Scientist: The target is a plasmid stabilization system protein from Calycomorphotria hydatis: MGRVRWTSAARQDLVDTLRYLAKENEQAARNFVNRLELKESIYTHQPDMGSFFPGLTDEIRYFVVSGYVVLYVTENDGIAIIRLVHGSRDIASLLS

The starting binder is a nanobody: QVQLQESGGGLVQAGDSLRLSCTTSGSISSFGAMGWFRQAPGEEREFGASINSGGNTYYADSVKGRFTISRDNAKNTVYLQMNSLKAEDTAVYYCAASELEIRYSIRLFEYWGQGTQVTVSS

The two are predicted to dock like this:
Amino acid sequence: MGRVRWTSAARQDLVDTLRYLAKENEQAARNFVNRLELKESIYTHQPDMGSFFPGLTDEIRYFVVSGYVVLYVTENDGIAIIRLVHGSRDIASLLS
Amino acid sequence: QVQLQESGGGLVQAGDSLRLSCTTSGSISSFGAMGWFRQAPGEEREFGASINSGGNTYYADSVKGRFTISRDNAKNTVYLQMNSLKAEDTAVYYCAASELEIRYSIRLFEYWGQGTQVTVSS
């Protein structure tokens, strides 16, 4: 049974992302949530499918949703999402 | 506020053993990982050993076979047994903890003790 957890930082990232997308288009925000939920399910059950992010420790993996990078670590029974950031950001320096 | 308190450091001779203890102010079972890092004078803090909530342990190559990490959930304490100590083991030893089930990445450890000095004379 896979579980997904969100750290406090990741939950704040999600709130900020949804607020940004909803200002542009409420349907874009809903589409983002739907895609995120689908990806969460996939990677929770197969955590090793996520790629390593260049410049970060090999304990962090990621997947992409609508141009956003979702950083996570593998846990005993699933994943813990630690950040959600737009792919244009310098993600490696964000975690240094 | 999570607080970590190290104890057991001191001055010993090469070949000696020491056991470090780290006691937490909260329940140790709430952490996904706990570990020990060390910092020699003028050097960067480096990974030593860690133990996750499932009891799996990880060691830096420089200490593997000589150091053993363990935990006692009832006492909210993590131990580092250090055997066959060498002069290069001289450092301040820091206890660290994370809510995540991580192994060694210093940036992912959120909570830190103040450190305990270990000095190994030749």

How does it sit?

Colleague: Every structure and outcome here is computed, and nothing is measured. Numbering runs sequentially along each chain, with no antibody scheme. The binder docks through CDR3. Its L100 rests on target V73 and I82, and its E101 meets target E75 and N76. Binder R103, Y104, S105 and L108 line the target loop from T57 to I60, while binder R107 reaches target S96.

Scientist: Binder G54, in CDR2, has no lasting target contact. In your opinion, does G54W push affinity up or down?

Colleague: Up, by prediction. The tryptophan lies against target N76, probably adding a foothold outside CDR3. G54W enters the parent sequence, the best design so far, on which each new edit is made.

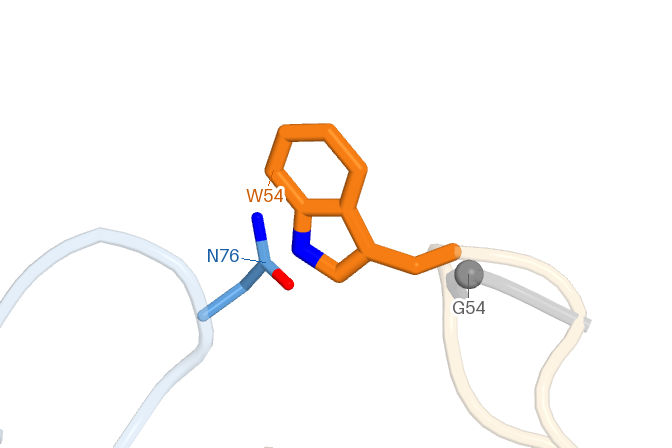
G54W beside target N76, with the old side chain gray, the new one orange and the target blue. Each close-up shows one of several predicted models, with close polar atoms joined by dashes; the text goes by what most predictions agree on, which may be fewer bonds.

Scientist: Binder E99 makes a backbone hydrogen bond to target R5. Tell me what E99D does to affinity.

Colleague: It leaves predicted affinity about unchanged. Aspartate keeps that bond, which should depend little on side-chain length. The parent sequence retains E99.

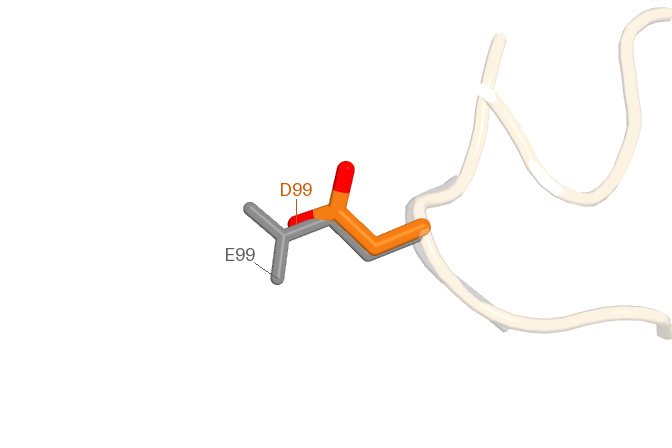
E99D, with no target residue near enough to draw.

Scientist: Binder Y104 hydrogen-bonds to target D58 and meets E59 through packing and a backbone bond. Rate Y104R as positive, negative or null for affinity.

Colleague: Negative, the prediction says. Arginine keeps only the backbone bond. Its charge apparently cannot replace the tyrosine's ring and hydroxyl, even beside two acidic residues.

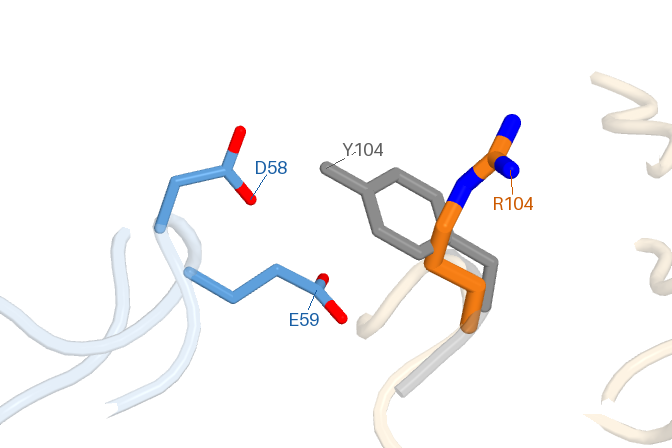
Y104R with target D58 and E59.

Scientist: Binder E101 lies against target E75 despite their like charges, makes a backbone bond to it, and hydrogen-bonds to the backbone of N76. Is the binder worse after E101D?

Colleague: Yes, it is predicted to bind far worse, and no reliable pose emerges. Aspartate has the same charge but is one carbon shorter, so it may fail to reach target N76.

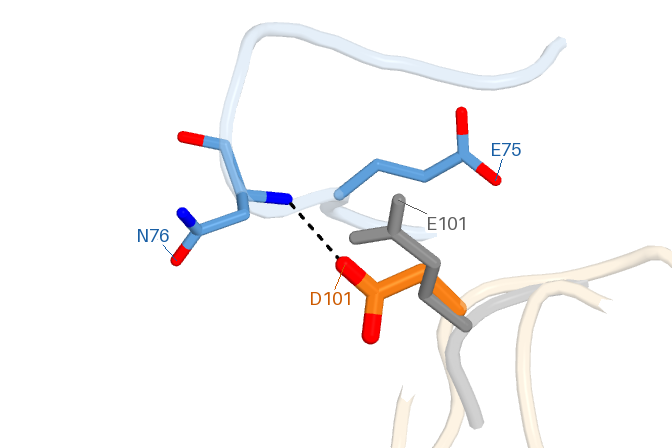
E101D with target E75 and N76.

Scientist: I need a binder at least as good as the parent sequence. Does E99Y, at the position backbone-bonded to target R5, clear that bar?

Colleague: Yes, it roughly matches it in modelled affinity. The backbone bond persists and the ring finds no new partner, so the edit is not carried forward.

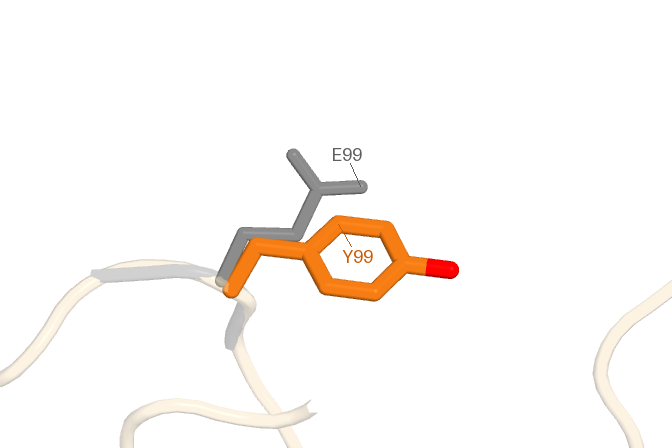
E99Y, with no target residue within drawing range.

Scientist: Binder I102 only grazes target E59 and V73. Compare the I102S design with the parent sequence: which binds more tightly?

Colleague: The parent sequence, by a wide predicted margin. The serine design has no dependable placement. Such light contacts hardly explain that, though isoleucine may shield target V73 or help shape CDR3.

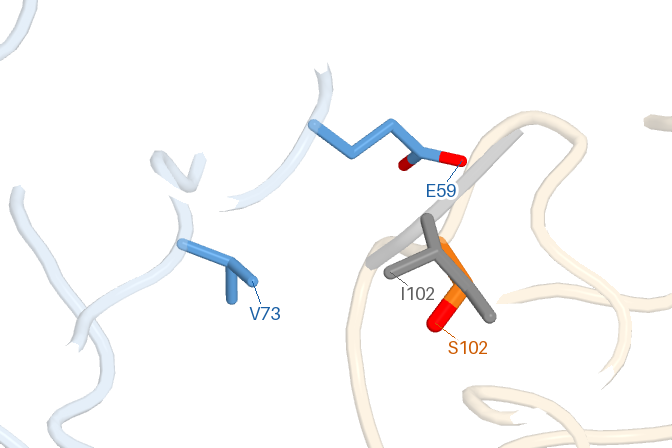
I102S with target E59 and V73.

Scientist: Binder R107 leans on target S96, while binder E110 has no stable contact. Does R107T/E110K move affinity up or down?

Colleague: Up, as computed, and both edits join the parent sequence. T107 just brushes target T57 and K110 has no steady partner, so contacts leave the gain unexplained. The more positive net charge may suit this acidic site, but neither edit can be credited alone.

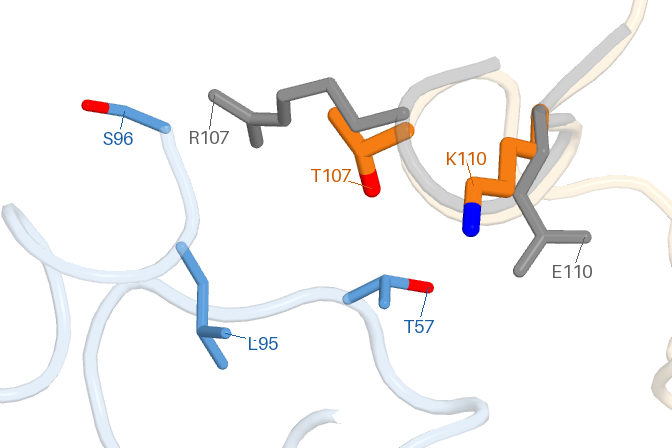
R107T/E110K with target T57, L95 and S96.

Scientist: Binder S105 sits against target T57, hydrogen-bonds to T57 and E59, and also has a backbone bond to E59. What does S105L do to affinity?

Colleague: It lowers predicted affinity sharply, leaving no trustworthy pose. Leucine lacks the hydroxyl and probably crowds a snug polar site.

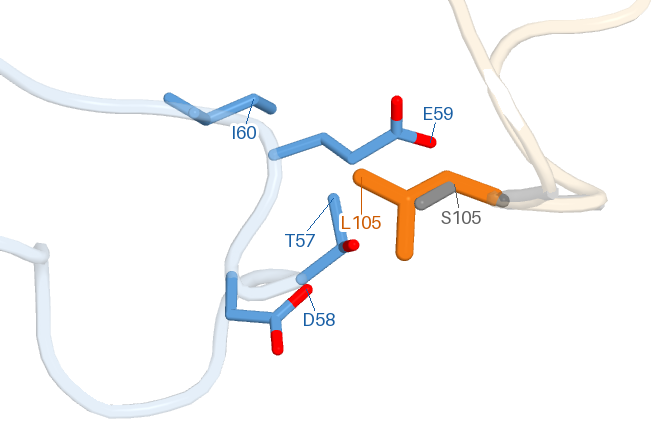
S105L laid onto the earlier design's pose, with target T57, D58, E59 and I60.

Scientist: How would you rate Y104V, which replaces the tyrosine touching target D58 and E59: positive, negative or null?

Colleague: Strongly negative for expected affinity. Valine retains just the backbone bond to target E59, and binder I102 loses the packing it has on target V73 in the parent sequence. A short, branched residue here may unsettle neighbouring parts of CDR3.

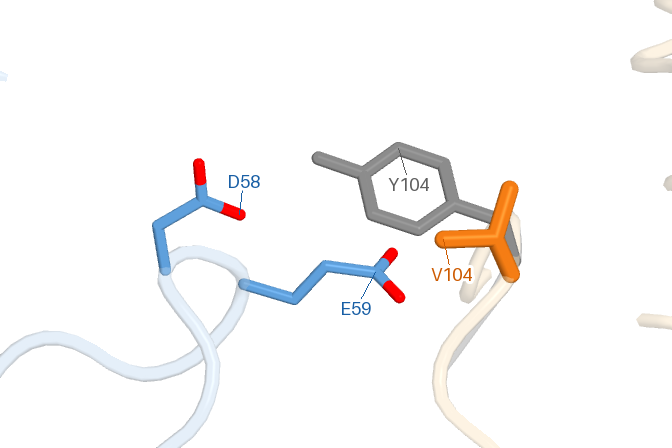
Y104V with target D58 and E59.

Scientist: E99V/S105H changes both the glutamate bonded to target R5 and the serine bonded to target T57 and E59. Is this a worse binder than the parent sequence?

Colleague: Yes, much worse in the prediction, with no convincing docking. Histidine may be too bulky for the serine's place, but the two edits' effects cannot be separated.

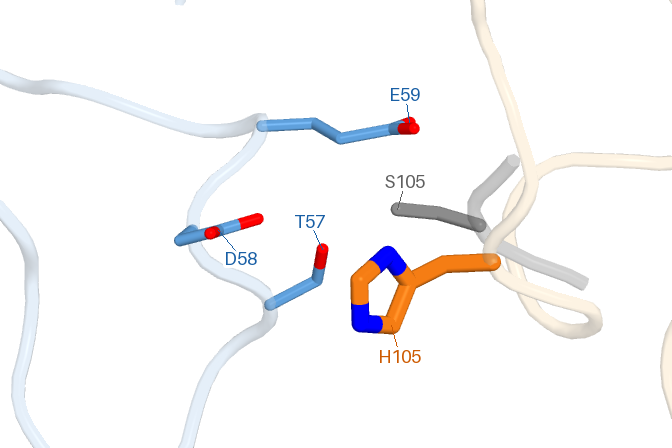
The S105H edit with target T57, D58 and E59.

Scientist: Suppose that serine, with its bonds to target T57 and E59, becomes arginine. Is S105R at least as good as the parent sequence?

Colleague: No, its predicted binding falls far short, and its placement is uncertain. Arginine could pair with target E59 in principle, but there seems to be too little room.

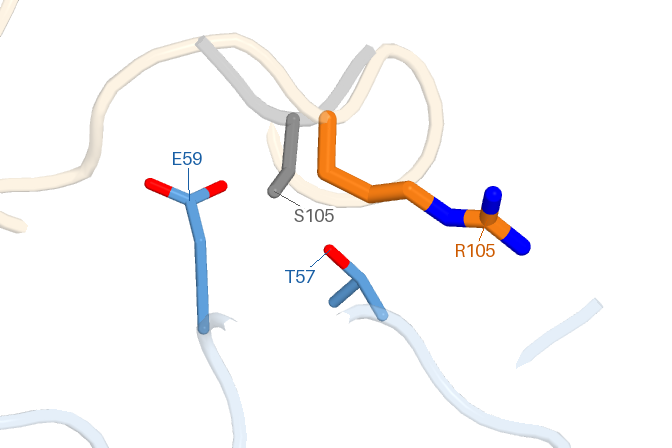
S105R with target T57 and E59.

Scientist: Binder L100 presses on V73 and I82 in the target's strands. Which binds more tightly, the L100A design or the parent sequence?

Colleague: The L100A design is predicted to, and it becomes the parent sequence. Alanine lightly touches target R5, T7, V73, E75, A80 and I82. Binder W54 gains packing on target D77, and binder E99 gains hydrogen bonds to target S8 and its backbone. The smaller residue plausibly lets the binder settle closer.

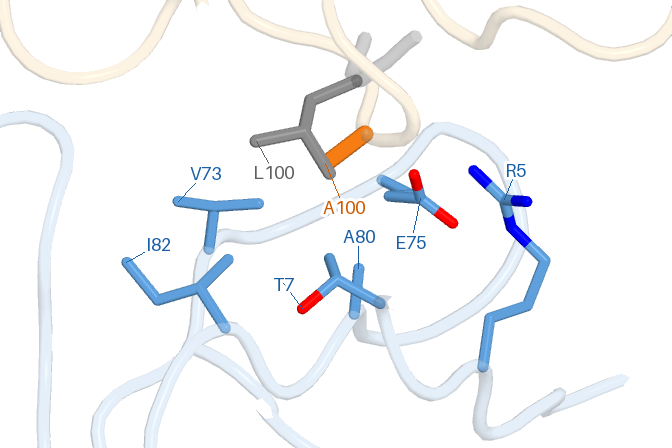
L100A with target R5, T7, V73, E75, A80 and I82.

Scientist: Binder E99 now rests against target T7 and S8, bonding to S8 as well as R5. Would you expect E99L to send affinity up or down?

Colleague: Far down, by prediction, with no credible pose. Leucine's side chain cannot accept hydrogen bonds from target S8. The earlier tolerance here probably reflects parent sequences that lack those bonds.

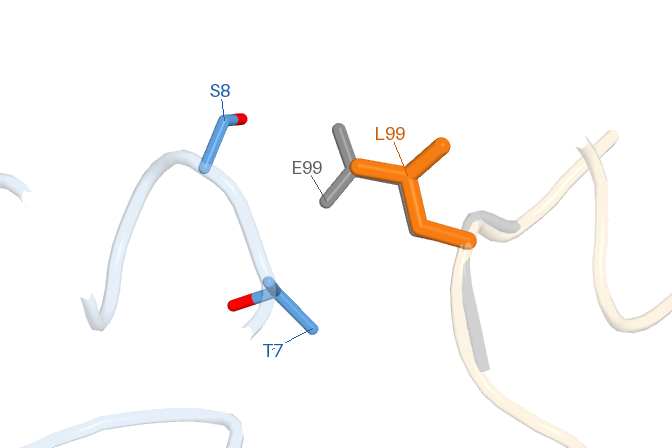
E99L laid onto the earlier design's pose, with target T7 and S8.

Scientist: Binder S105 still bonds to target T57 and E59. Tell me how S105Q affects affinity.

Colleague: It lowers computed affinity greatly. Glutamine keeps the packing on target T57 and the backbone bond to E59, but loses the side-chain hydrogen bonds. Its polar group likely extends too far to stand in for the hydroxyl.

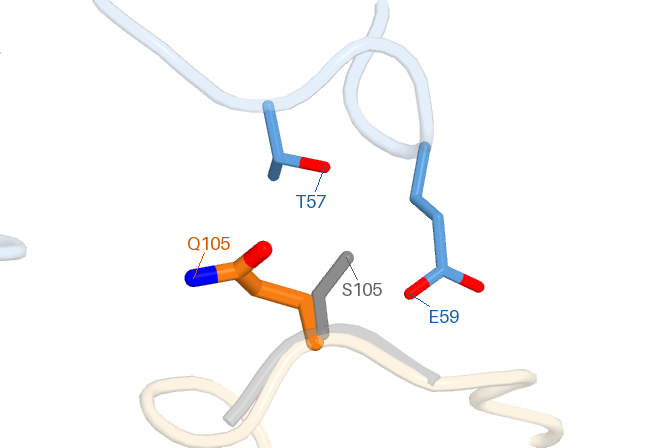
S105Q with target T57 and E59.

Scientist: Binder R103 lies along target E59, forming a salt bridge and a backbone bond. Is R103Q positive, negative or null for affinity?

Colleague: Heavily negative, as modelled, and no pose is well supported. Neutral glutamine cannot form the salt bridge, which suggests that this charge pair helps anchor CDR3.

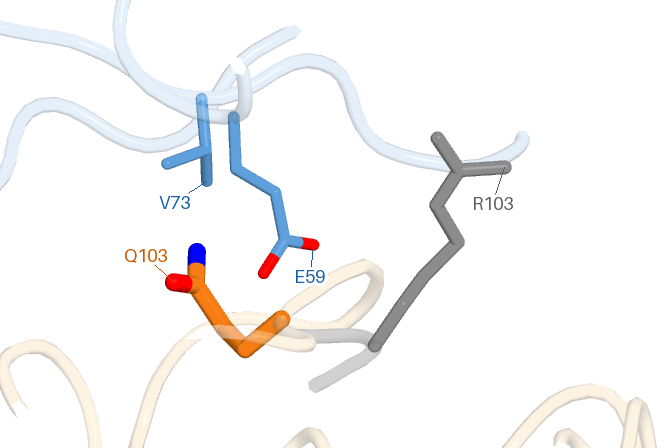
R103Q laid onto the earlier design's pose, with target E59 and V73.

Scientist: Binder E99 engages target R5, T7 and S8, and binder A100 skims the patch around target V73 and I82. Is the binder worse after E99R/A100V?

Colleague: Yes, it is expected to bind far worse, and it cannot be placed reliably. Arginine may break the bonds to target S8, and valine may restore unwanted bulk. Either or both could be responsible.

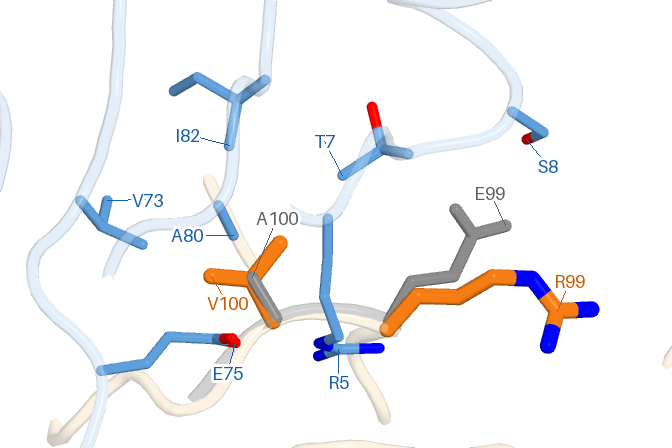
E99R/A100V laid onto the earlier design's pose, with target R5, T7, S8, V73, E75, A80 and I82.

Scientist: Y104Q replaces the tyrosine that bonds to target D58 and rests on E59. With the parent sequence as the bar, does it clear it?

Colleague: No, it falls short in predicted affinity. Only the backbone bond to target E59 survives, as with arginine and valine, so the tyrosine side chain seems to matter in its own right.

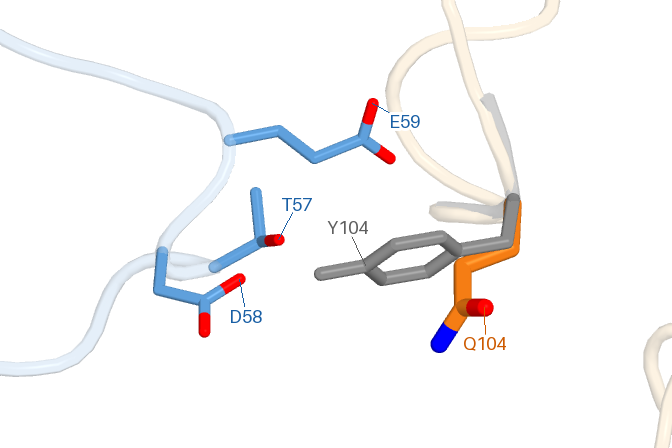
Y104Q with target T57, D58 and E59.

Scientist: Which design is best overall?

Colleague: The one carrying G54W/L100A/R107T/E110K: QVQLQESGGGLVQAGDSLRLSCTTSGSISSFGAMGWFRQAPGEEREFGASINSWGNTYYADSVKGRFTISRDNAKNTVYLQMNSLKAEDTAVYYCAASEAEIRYSITLFKYWGQGTQVTVSS

It is predicted to bind far better than the start. Its interface is modelled with confidence and includes a hydrogen bond from binder K110 to target S8.

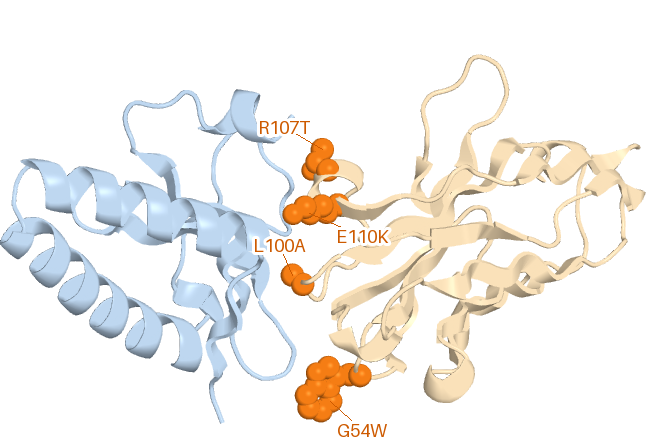
The whole final complex, with the target pale blue, the binder pale orange and the side chains that differ from the start as orange spheres.

Scientist: So what does this target want from a binder?

Colleague: The predictions favor a CDR3 closely fitted to the target loop from T57 to I60. On the binder, that means arginine at 103 to pair with target E59, tyrosine at 104 to bond to target D58, and a small hydroxyl-bearing serine at 105, with L108 packed alongside. They also favor hydrophobic isoleucine at 102 and the full reach of glutamate at 101.

Around that core, they prefer tryptophan at binder position 54, against target N76 and D77, and alanine over leucine at 100. With that alanine present, glutamate at 99 is favored, apparently for its bonds to target S8. Binder T107 and K110 are supported only as a pair.

They argue against enlarging binder S105, shortening E101, neutralizing R103, swapping I102 for a small polar residue or removing the ring of Y104. Although the site is acidic, arginine at binder position 104 or 105 lowers predicted affinity, so added positive charge appears to be no substitute for fit.